Interviewer: The target is an SDR family oxidoreductase, with this sequence: MTKAAINSLTRTIAIDFAPQIRCNAICPGFVRIANSEGDRTPDEVEKWIANIAKTYPLKRICSVEEIANVSLFLASDDSSYINGECIIVDGGRFVFDTHEF

The starting minibinder is: PPESKLIIIYKLGNIIYVLDFDGNKVHITTIPILKKEETKEYFIEIVERYKEKFGEEYKIIQFDLDN

A model of the two together, with the target as the first chain:
């Protein structure tokens, strides 16, 4: 499903089931998962991650824990007025990709 | 006072859904995975990390609706 379709679905749910239900989306960038490392030596993994990290403004890739922290924030009362939003969690990679050089 | 805390994590297509129930409030979070063929691997990892981080406080239930 595209980002536009996900945004549309998120907004529809957020409106149609308010106020008892809030609905938001998290759109992660590259996230390190265990199976992305299975075929490589430790040195190859470090080089591969370093090359990907160079393309990110924060110069590192995201962890699953960082995605989980955003999810908890959206579930908490600290975000009680956030509804129908798609939050890009990619360390600024999306803005970098659309930046004209 | 303690309240019911329940997380339901399910996978349908290339999207992982997290439903978070805390008392009368329901929060829905969607997590789209760009590569459809990797969605099951992300689902397994996300569920395990939620259980690791939140399993002491929340009851966590998982479904893979594509099976």
């Amino acid at each position: 499903m595209t980002k536009a379709a996900i945004n549309s679905l998120t907004r529809t749910i957020a409106i149609d089931f308010a106020p008892q239900i809030r609905c938001n989306a998290i759109c992660p960038g590259f996230v390190r998962i265990a199976n992305s490392e299975g075929d490589r030596t430790p040195d190859e993994v470090e080089k591969w991650i370093a090359n990907i990290a160079k393309t990110y403004p924060l110069k590192r890739i995201c962890s699953v824990e960082e995605i989980a922290n955003v999810s908890l924030f959206l579930a908490s009362d600290d975000s009680s007025y956030i509804n129908g939003e798609c939050i890009i969690v990619d360390g600024g990679r999306f803005v970098f990709d659309t930046h004209e050089f | 006072p303690p309240e019911s805390k329940l997380i339901i994590i399910y996978k349908l297509g290339n999207i992982i859904y997290v439903l978070d129930f805390d008392g009368n409030k329901v929060h829905i979070t969607t997590i789209p995975i760009l590569k459809k063929e990797e969605t099951k691997e992300y689902f397994i990892e996300i569920v395990e990390r939620y259980k690791e981080k939140f399993g002491e406080e929340y009851k966590i239930i998982q479904f893979d609706l594509d099976n």

How does it sit?

Designer: Its third strand pairs backbone to backbone with target Gln20 through Ile26, while its helix lies against target Val31, Ile33 and the helix around Ala68. Nothing here has been made or tested; all structures and binding effects are predictions.

Interviewer: Is p.Glu45Arg, in the binder's helix, better, worse or a tie?

Designer: A predicted tie, so the baseline stays. Glu45 only grazes target Ile33 and Val64. Arginine rests on Val64 and forms a salt bridge with target Glu65, but the complementary charge brings no clear benefit.

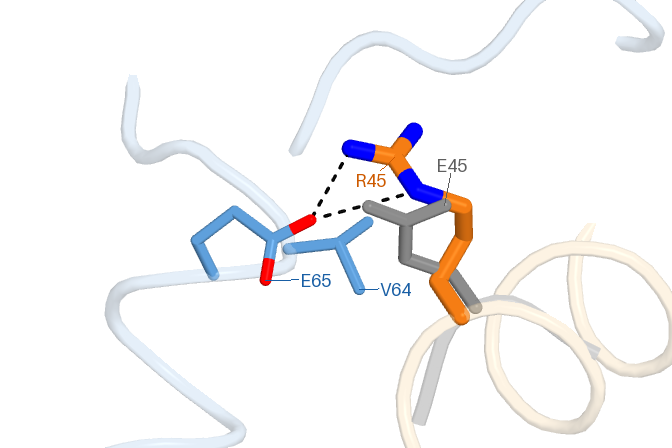
p.Glu45Arg with target Val64 and Glu65, the old side chain gray, the new one orange and target residues blue. These views use one predicted model apiece and draw its polar contacts as dashes; the text follows the consensus of the predictions, so the two can differ.

Interviewer: Does p.His27Val, on the pairing strand, favour complex formation?

Designer: It is favoured in the prediction and becomes the baseline. Histidine's hydrogen bonds to target Arg22 and the Ala75 backbone go, while valine still leans on Arg22. Binder Tyr42 also gains target Val64 and Ile67. Valine's preference for strands may outweigh the lost bonds.

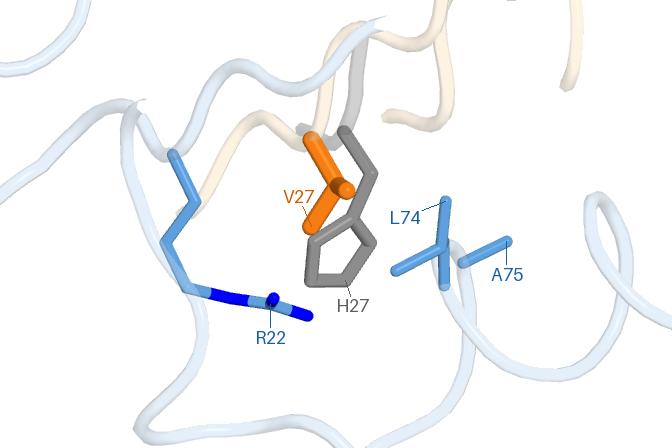
p.His27Val with target Arg22, Leu74 and Ala75.

Interviewer: Would p.Lys25Arg with p.Glu45Asp strengthen binding?

Designer: No, predicted binding is far weaker, and both are dropped. Strand residue Lys25 has a salt bridge to target Asp77, and Glu45 sits against target Val64 and the like-charged Glu65. Both swaps preserve charge, yet no reliable pose emerges, so the contacts cannot explain the fall.

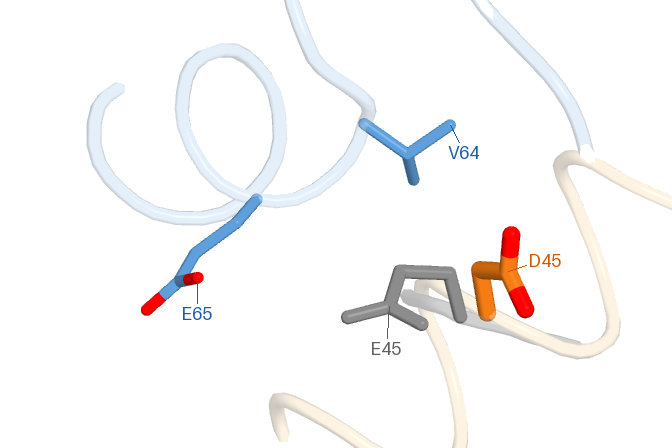
p.Glu45Asp with target Val64 and Glu65.

Interviewer: How would you tag p.Leu34Lys, in the loop after the strand?

Designer: Worse, by prediction, so leucine stays. It merely brushes target Pro28, whereas lysine reaches target Phe30, Trp48 and Ile52. The added contact doesn't account for the decline.

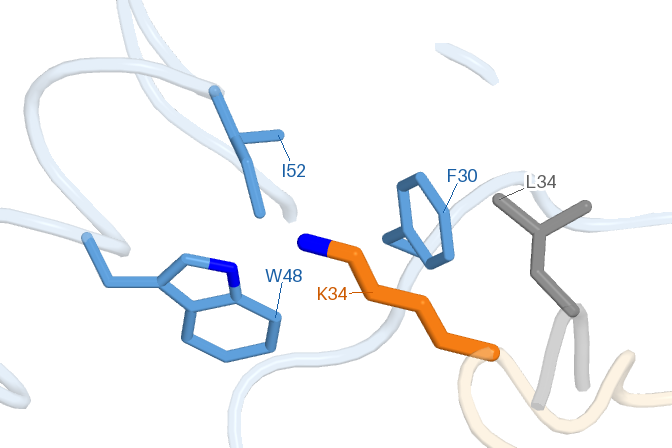
p.Leu34Lys with target Phe30, Trp48 and Ile52.

Interviewer: Do the strand swaps p.Ile15Thr and p.Ile28Val favour the complex?

Designer: The modelled complex is disfavoured, so neither is kept. Threonine all but loses isoleucine's contact with target Ile6. Valine keeps the backbone pairing and target Cys23 but no longer reaches target Ile21. Thinner hydrophobic packing may be the cost, though I can't apportion it.

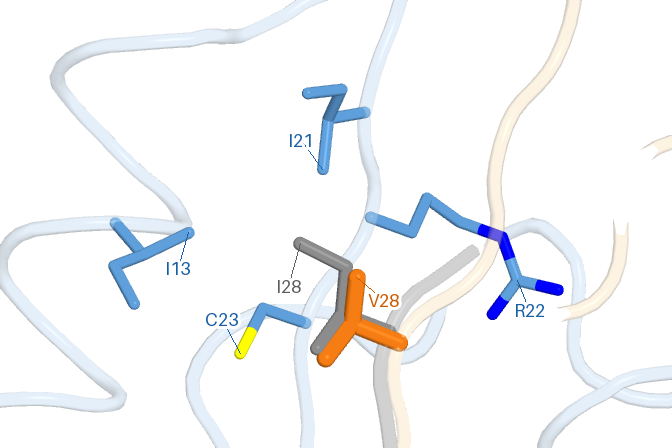
p.Ile28Val with target Ile13, Ile21, Arg22 and Cys23.

Interviewer: With p.Thr29Ile and p.Thr30Ile on the pairing strand, would binding get stronger?

Designer: Yes, predicted binding is far stronger, and this becomes the baseline. Position 29 extends from target Ile26 to Ser71, Leu74 and Ala75. Position 30 keeps its backbone bonds to target Asn24 and Ile26 and adds packing against Ile6, Leu9, Cys23 and Ala25. Isoleucine retains threonine's strand-friendly branching without the hydroxyl, which probably suits the largely nonpolar surfaces on both faces. The pair shares the credit.

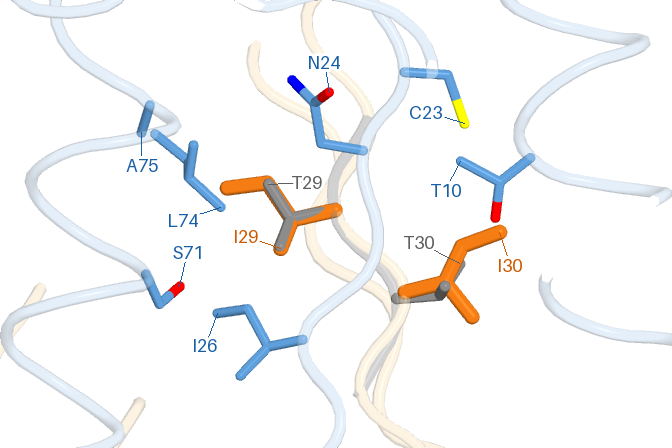
p.Thr29Ile and p.Thr30Ile with target Thr10, Cys23, Asn24, Ile26, Ser71, Leu74 and Ala75.

Interviewer: Better, worse or a tie for p.Tyr42Ile with p.Glu45Met, in the helix?

Designer: Better in the prediction, and both enter the baseline. Isoleucine keeps tyrosine's contacts with target Val31, Val64 and Ile67, giving up Pro28 and Ile33. Methionine retains target Val64 and adds Glu65. Binder Arg49 loses its salt bridge to Glu65, but binder Asn24, Ile33 and Leu34 gain contacts with target Gln20, Pro28 and Gly29, respectively. Together, these nonpolar side chains may seat the helix more comfortably.

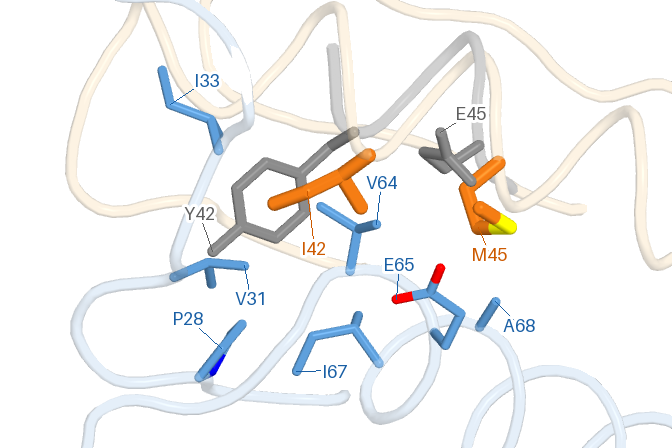
p.Tyr42Ile and p.Glu45Met with target Pro28, Val31, Ile33, Val64, Glu65, Ile67 and Ala68.

Interviewer: Is the complex favoured by the loop swaps p.Asn24Asp and p.Leu34Lys?

Designer: Its predicted formation is essentially unaffected, so the baseline holds. Aspartate keeps the backbone hydrogen bond to target Gln20, and lysine touches target Gly29 as leucine does. Lysine's earlier penalty may depend on the surrounding design.

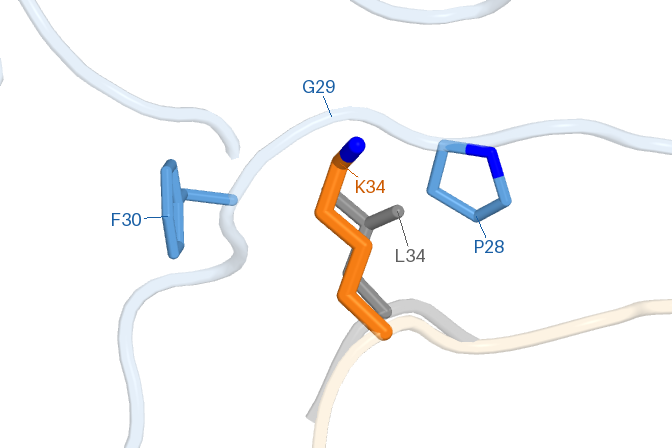
p.Leu34Lys with target Pro28, Gly29 and Phe30.

Interviewer: Would p.Ile30Trp plus p.Ile42Lys tighten binding?

Designer: No, binding is predicted to weaken sharply, and both isoleucines stay. The variant has no dependable pose. Tryptophan may be too bulky for the space by target Ile6 and Ala25, and lysine would bring charge to target Val31, Val64 and Ile67. Either could be responsible.

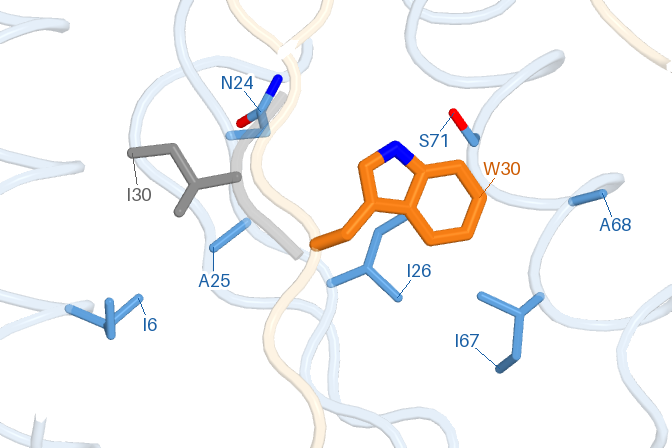
p.Ile30Trp laid onto the earlier pose, with target Ile6, Asn24, Ala25, Ile26, Ile67, Ala68 and Ser71.

Interviewer: What tag goes on p.Ile28Val with p.Phe54Met?

Designer: A computed tie, leaving the baseline alone. Valine again loses target Ile21 but keeps the strand pairing, while methionine takes over phenylalanine's contact from the helix to target Leu72. Binder contacts with target Pro28, Ala68 and Ala75 also slip. Reaching Ile21 from position 28 seems dispensable here.

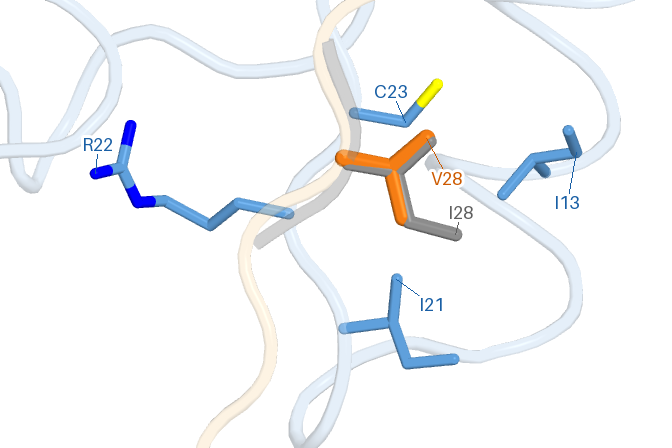
p.Ile28Val with target Ile13, Ile21, Arg22 and Cys23.

Interviewer: Does the loop swap p.Lys35Ile favour or disfavour the complex?

Designer: Neither, in the prediction, so lysine stays. Both side chains lie against target Phe30, suggesting that lysine's hydrocarbon stem serves as well as isoleucine.

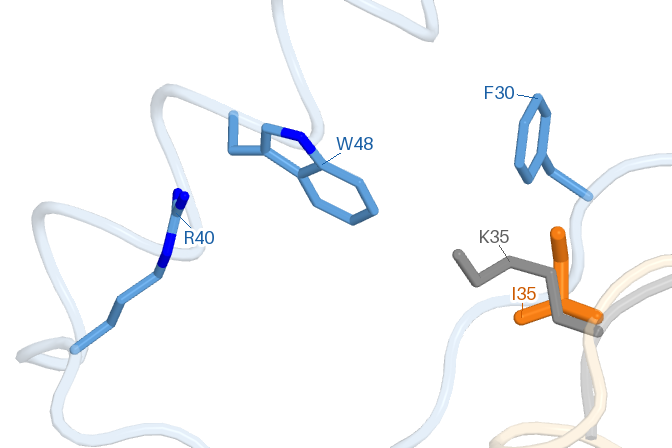
p.Lys35Ile with target Phe30, Arg40 and Trp48.

Interviewer: Would binding strengthen with p.Pro32Ile and p.Glu37Arg?

Designer: No, it is expected to weaken, and neither is kept. At the strand's end, isoleucine trades proline's contact with target Ile6 for Lys3, Cys27 and a backbone bond to Ile26. In the helix, arginine turns glancing contacts with target Ile33 and Glu37 into packing, bonds to the target Asn35 backbone and forms a salt bridge with target Glu37. But binder Ile30 loses target Cys23, so a disturbed strand may outweigh those additions.

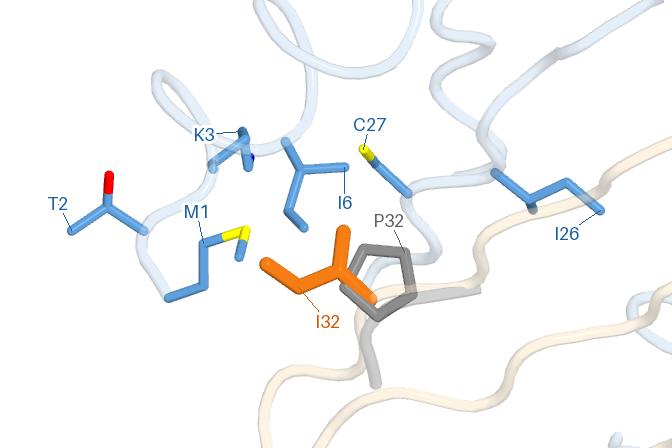
p.Pro32Ile with target Met1, Thr2, Lys3, Ile6, Ile26 and Cys27.

Interviewer: And the tag for p.Pro32Lys with p.Lys59Asn?

Designer: Far worse, as modelled, so both are dropped. Lysine at 32 loses target Ile6 and finds no lasting partner, and binder Ile30 again loses target Cys23. Position 59, on the fourth strand, has no consistent target contact either way. Proline may shape the pairing strand's end, though neither replacement comes alone.

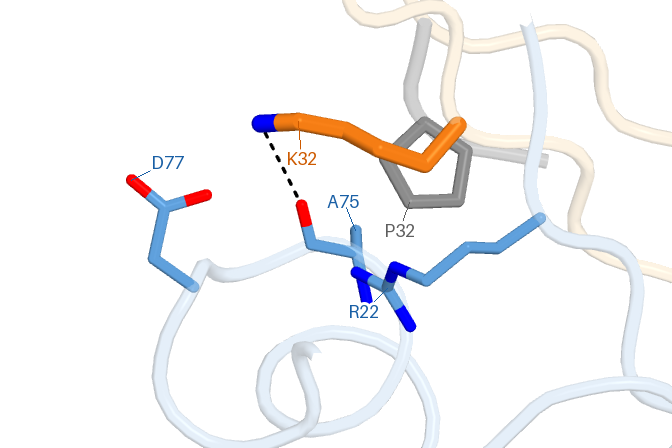
p.Pro32Lys, the old binder laid onto the new pose, with target Arg22, Ala75 and Asp77.

Interviewer: Is complex formation favoured by p.Leu34Ile?

Designer: It is predicted to be about the same, so leucine remains. Isoleucine keeps target Gly29 and adds Phe30, but extra contact from this loop position again brings no gain.

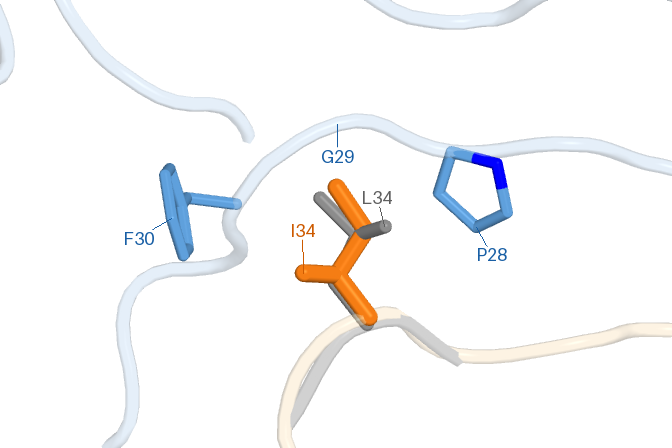
p.Leu34Ile with target Pro28, Gly29 and Phe30.

Interviewer: Would p.Glu41Asp, in the helix, make binding stronger?

Designer: No, predicted binding hardly changes, and the baseline stands. The shorter aspartate keeps target Ile33 but loses the packing and backbone hydrogen bond at target Ala34, which apparently contribute little.

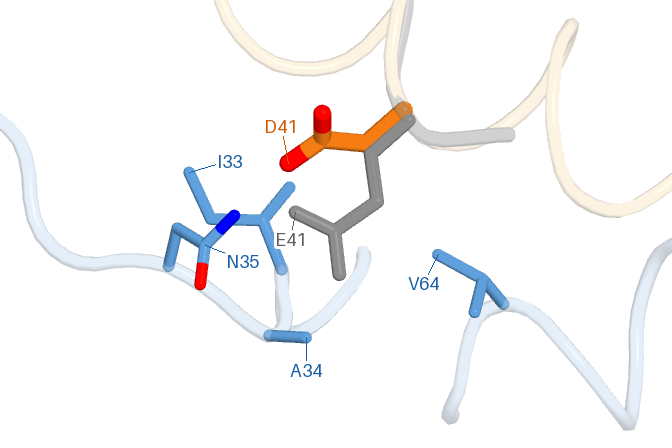
p.Glu41Asp with target Ile33, Ala34, Asn35 and Val64.

Interviewer: Better, worse or a tie for p.Ile30Lys with p.Glu38Leu?

Designer: Far worse in the prediction, so neither stays. Lysine keeps the backbone pairing and target Ala25 but loses Ile6, Leu9 and Cys23. In the helix, leucine touches target Phe30, giving up glutamate's backbone bond to target Val31 and its packing on Val31 and Ile33. Other contacts shift too. Charge at a nonpolar site is a plausible cause, but the lost hydrogen bond could also matter.

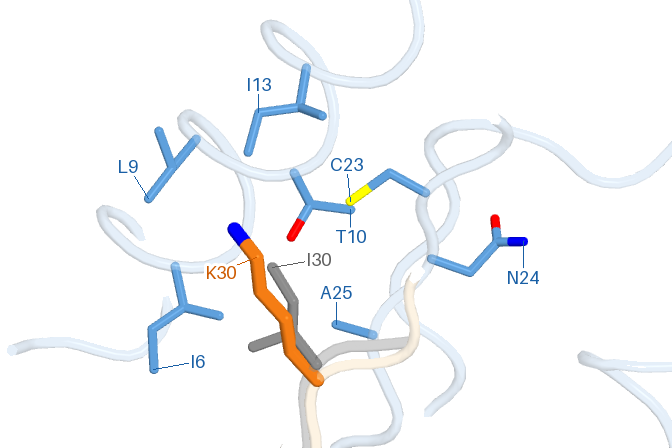
p.Ile30Lys with target Ile6, Leu9, Thr10, Ile13, Cys23, Asn24 and Ala25.

Interviewer: Which design is best overall?

Designer: The one carrying p.His27Val, p.Thr29Ile, p.Thr30Ile, p.Tyr42Ile and p.Glu45Met, with a confidently modelled interface and far better predicted binding than the start: PPESKLIIIYKLGNIIYVLDFDGNKVVIIIIPILKKEETKEIFIMIVERYKEKFGEEYKIIQFDLDN

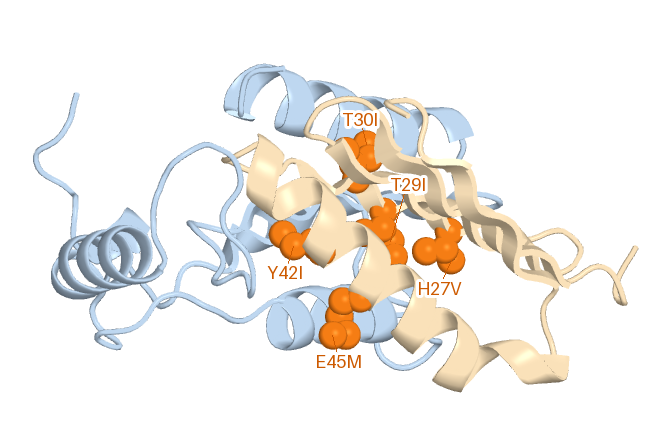
The final complex, target pale blue and binder pale orange, with side chains that differ from the start as orange spheres.

Interviewer: So what does this target want from a binder?

Designer: The predictions favour a strand paired through binder positions 26, 28 and 30, with branched nonpolar side chains: valine at 27, isoleucine at 29 toward target Leu74 and Ala75, and isoleucine at 30 toward target Ile6 and Leu9. They favour keeping Pro32, and a helix presenting Ile42 and Met45 around target Val64, with binder Arg49, Tyr50 and Phe54 along target Ala68 to Ala75. Binder positions 35 and 41 tolerate the swaps tried.

Designs with great bulk or charge at 30, charge at 42, or a replacement for Pro32 fare poorly, although each carries a second swap. Added salt bridges and loop contacts bring no predicted gain by themselves; well-fitted nonpolar packing around the paired strand looks the better investment.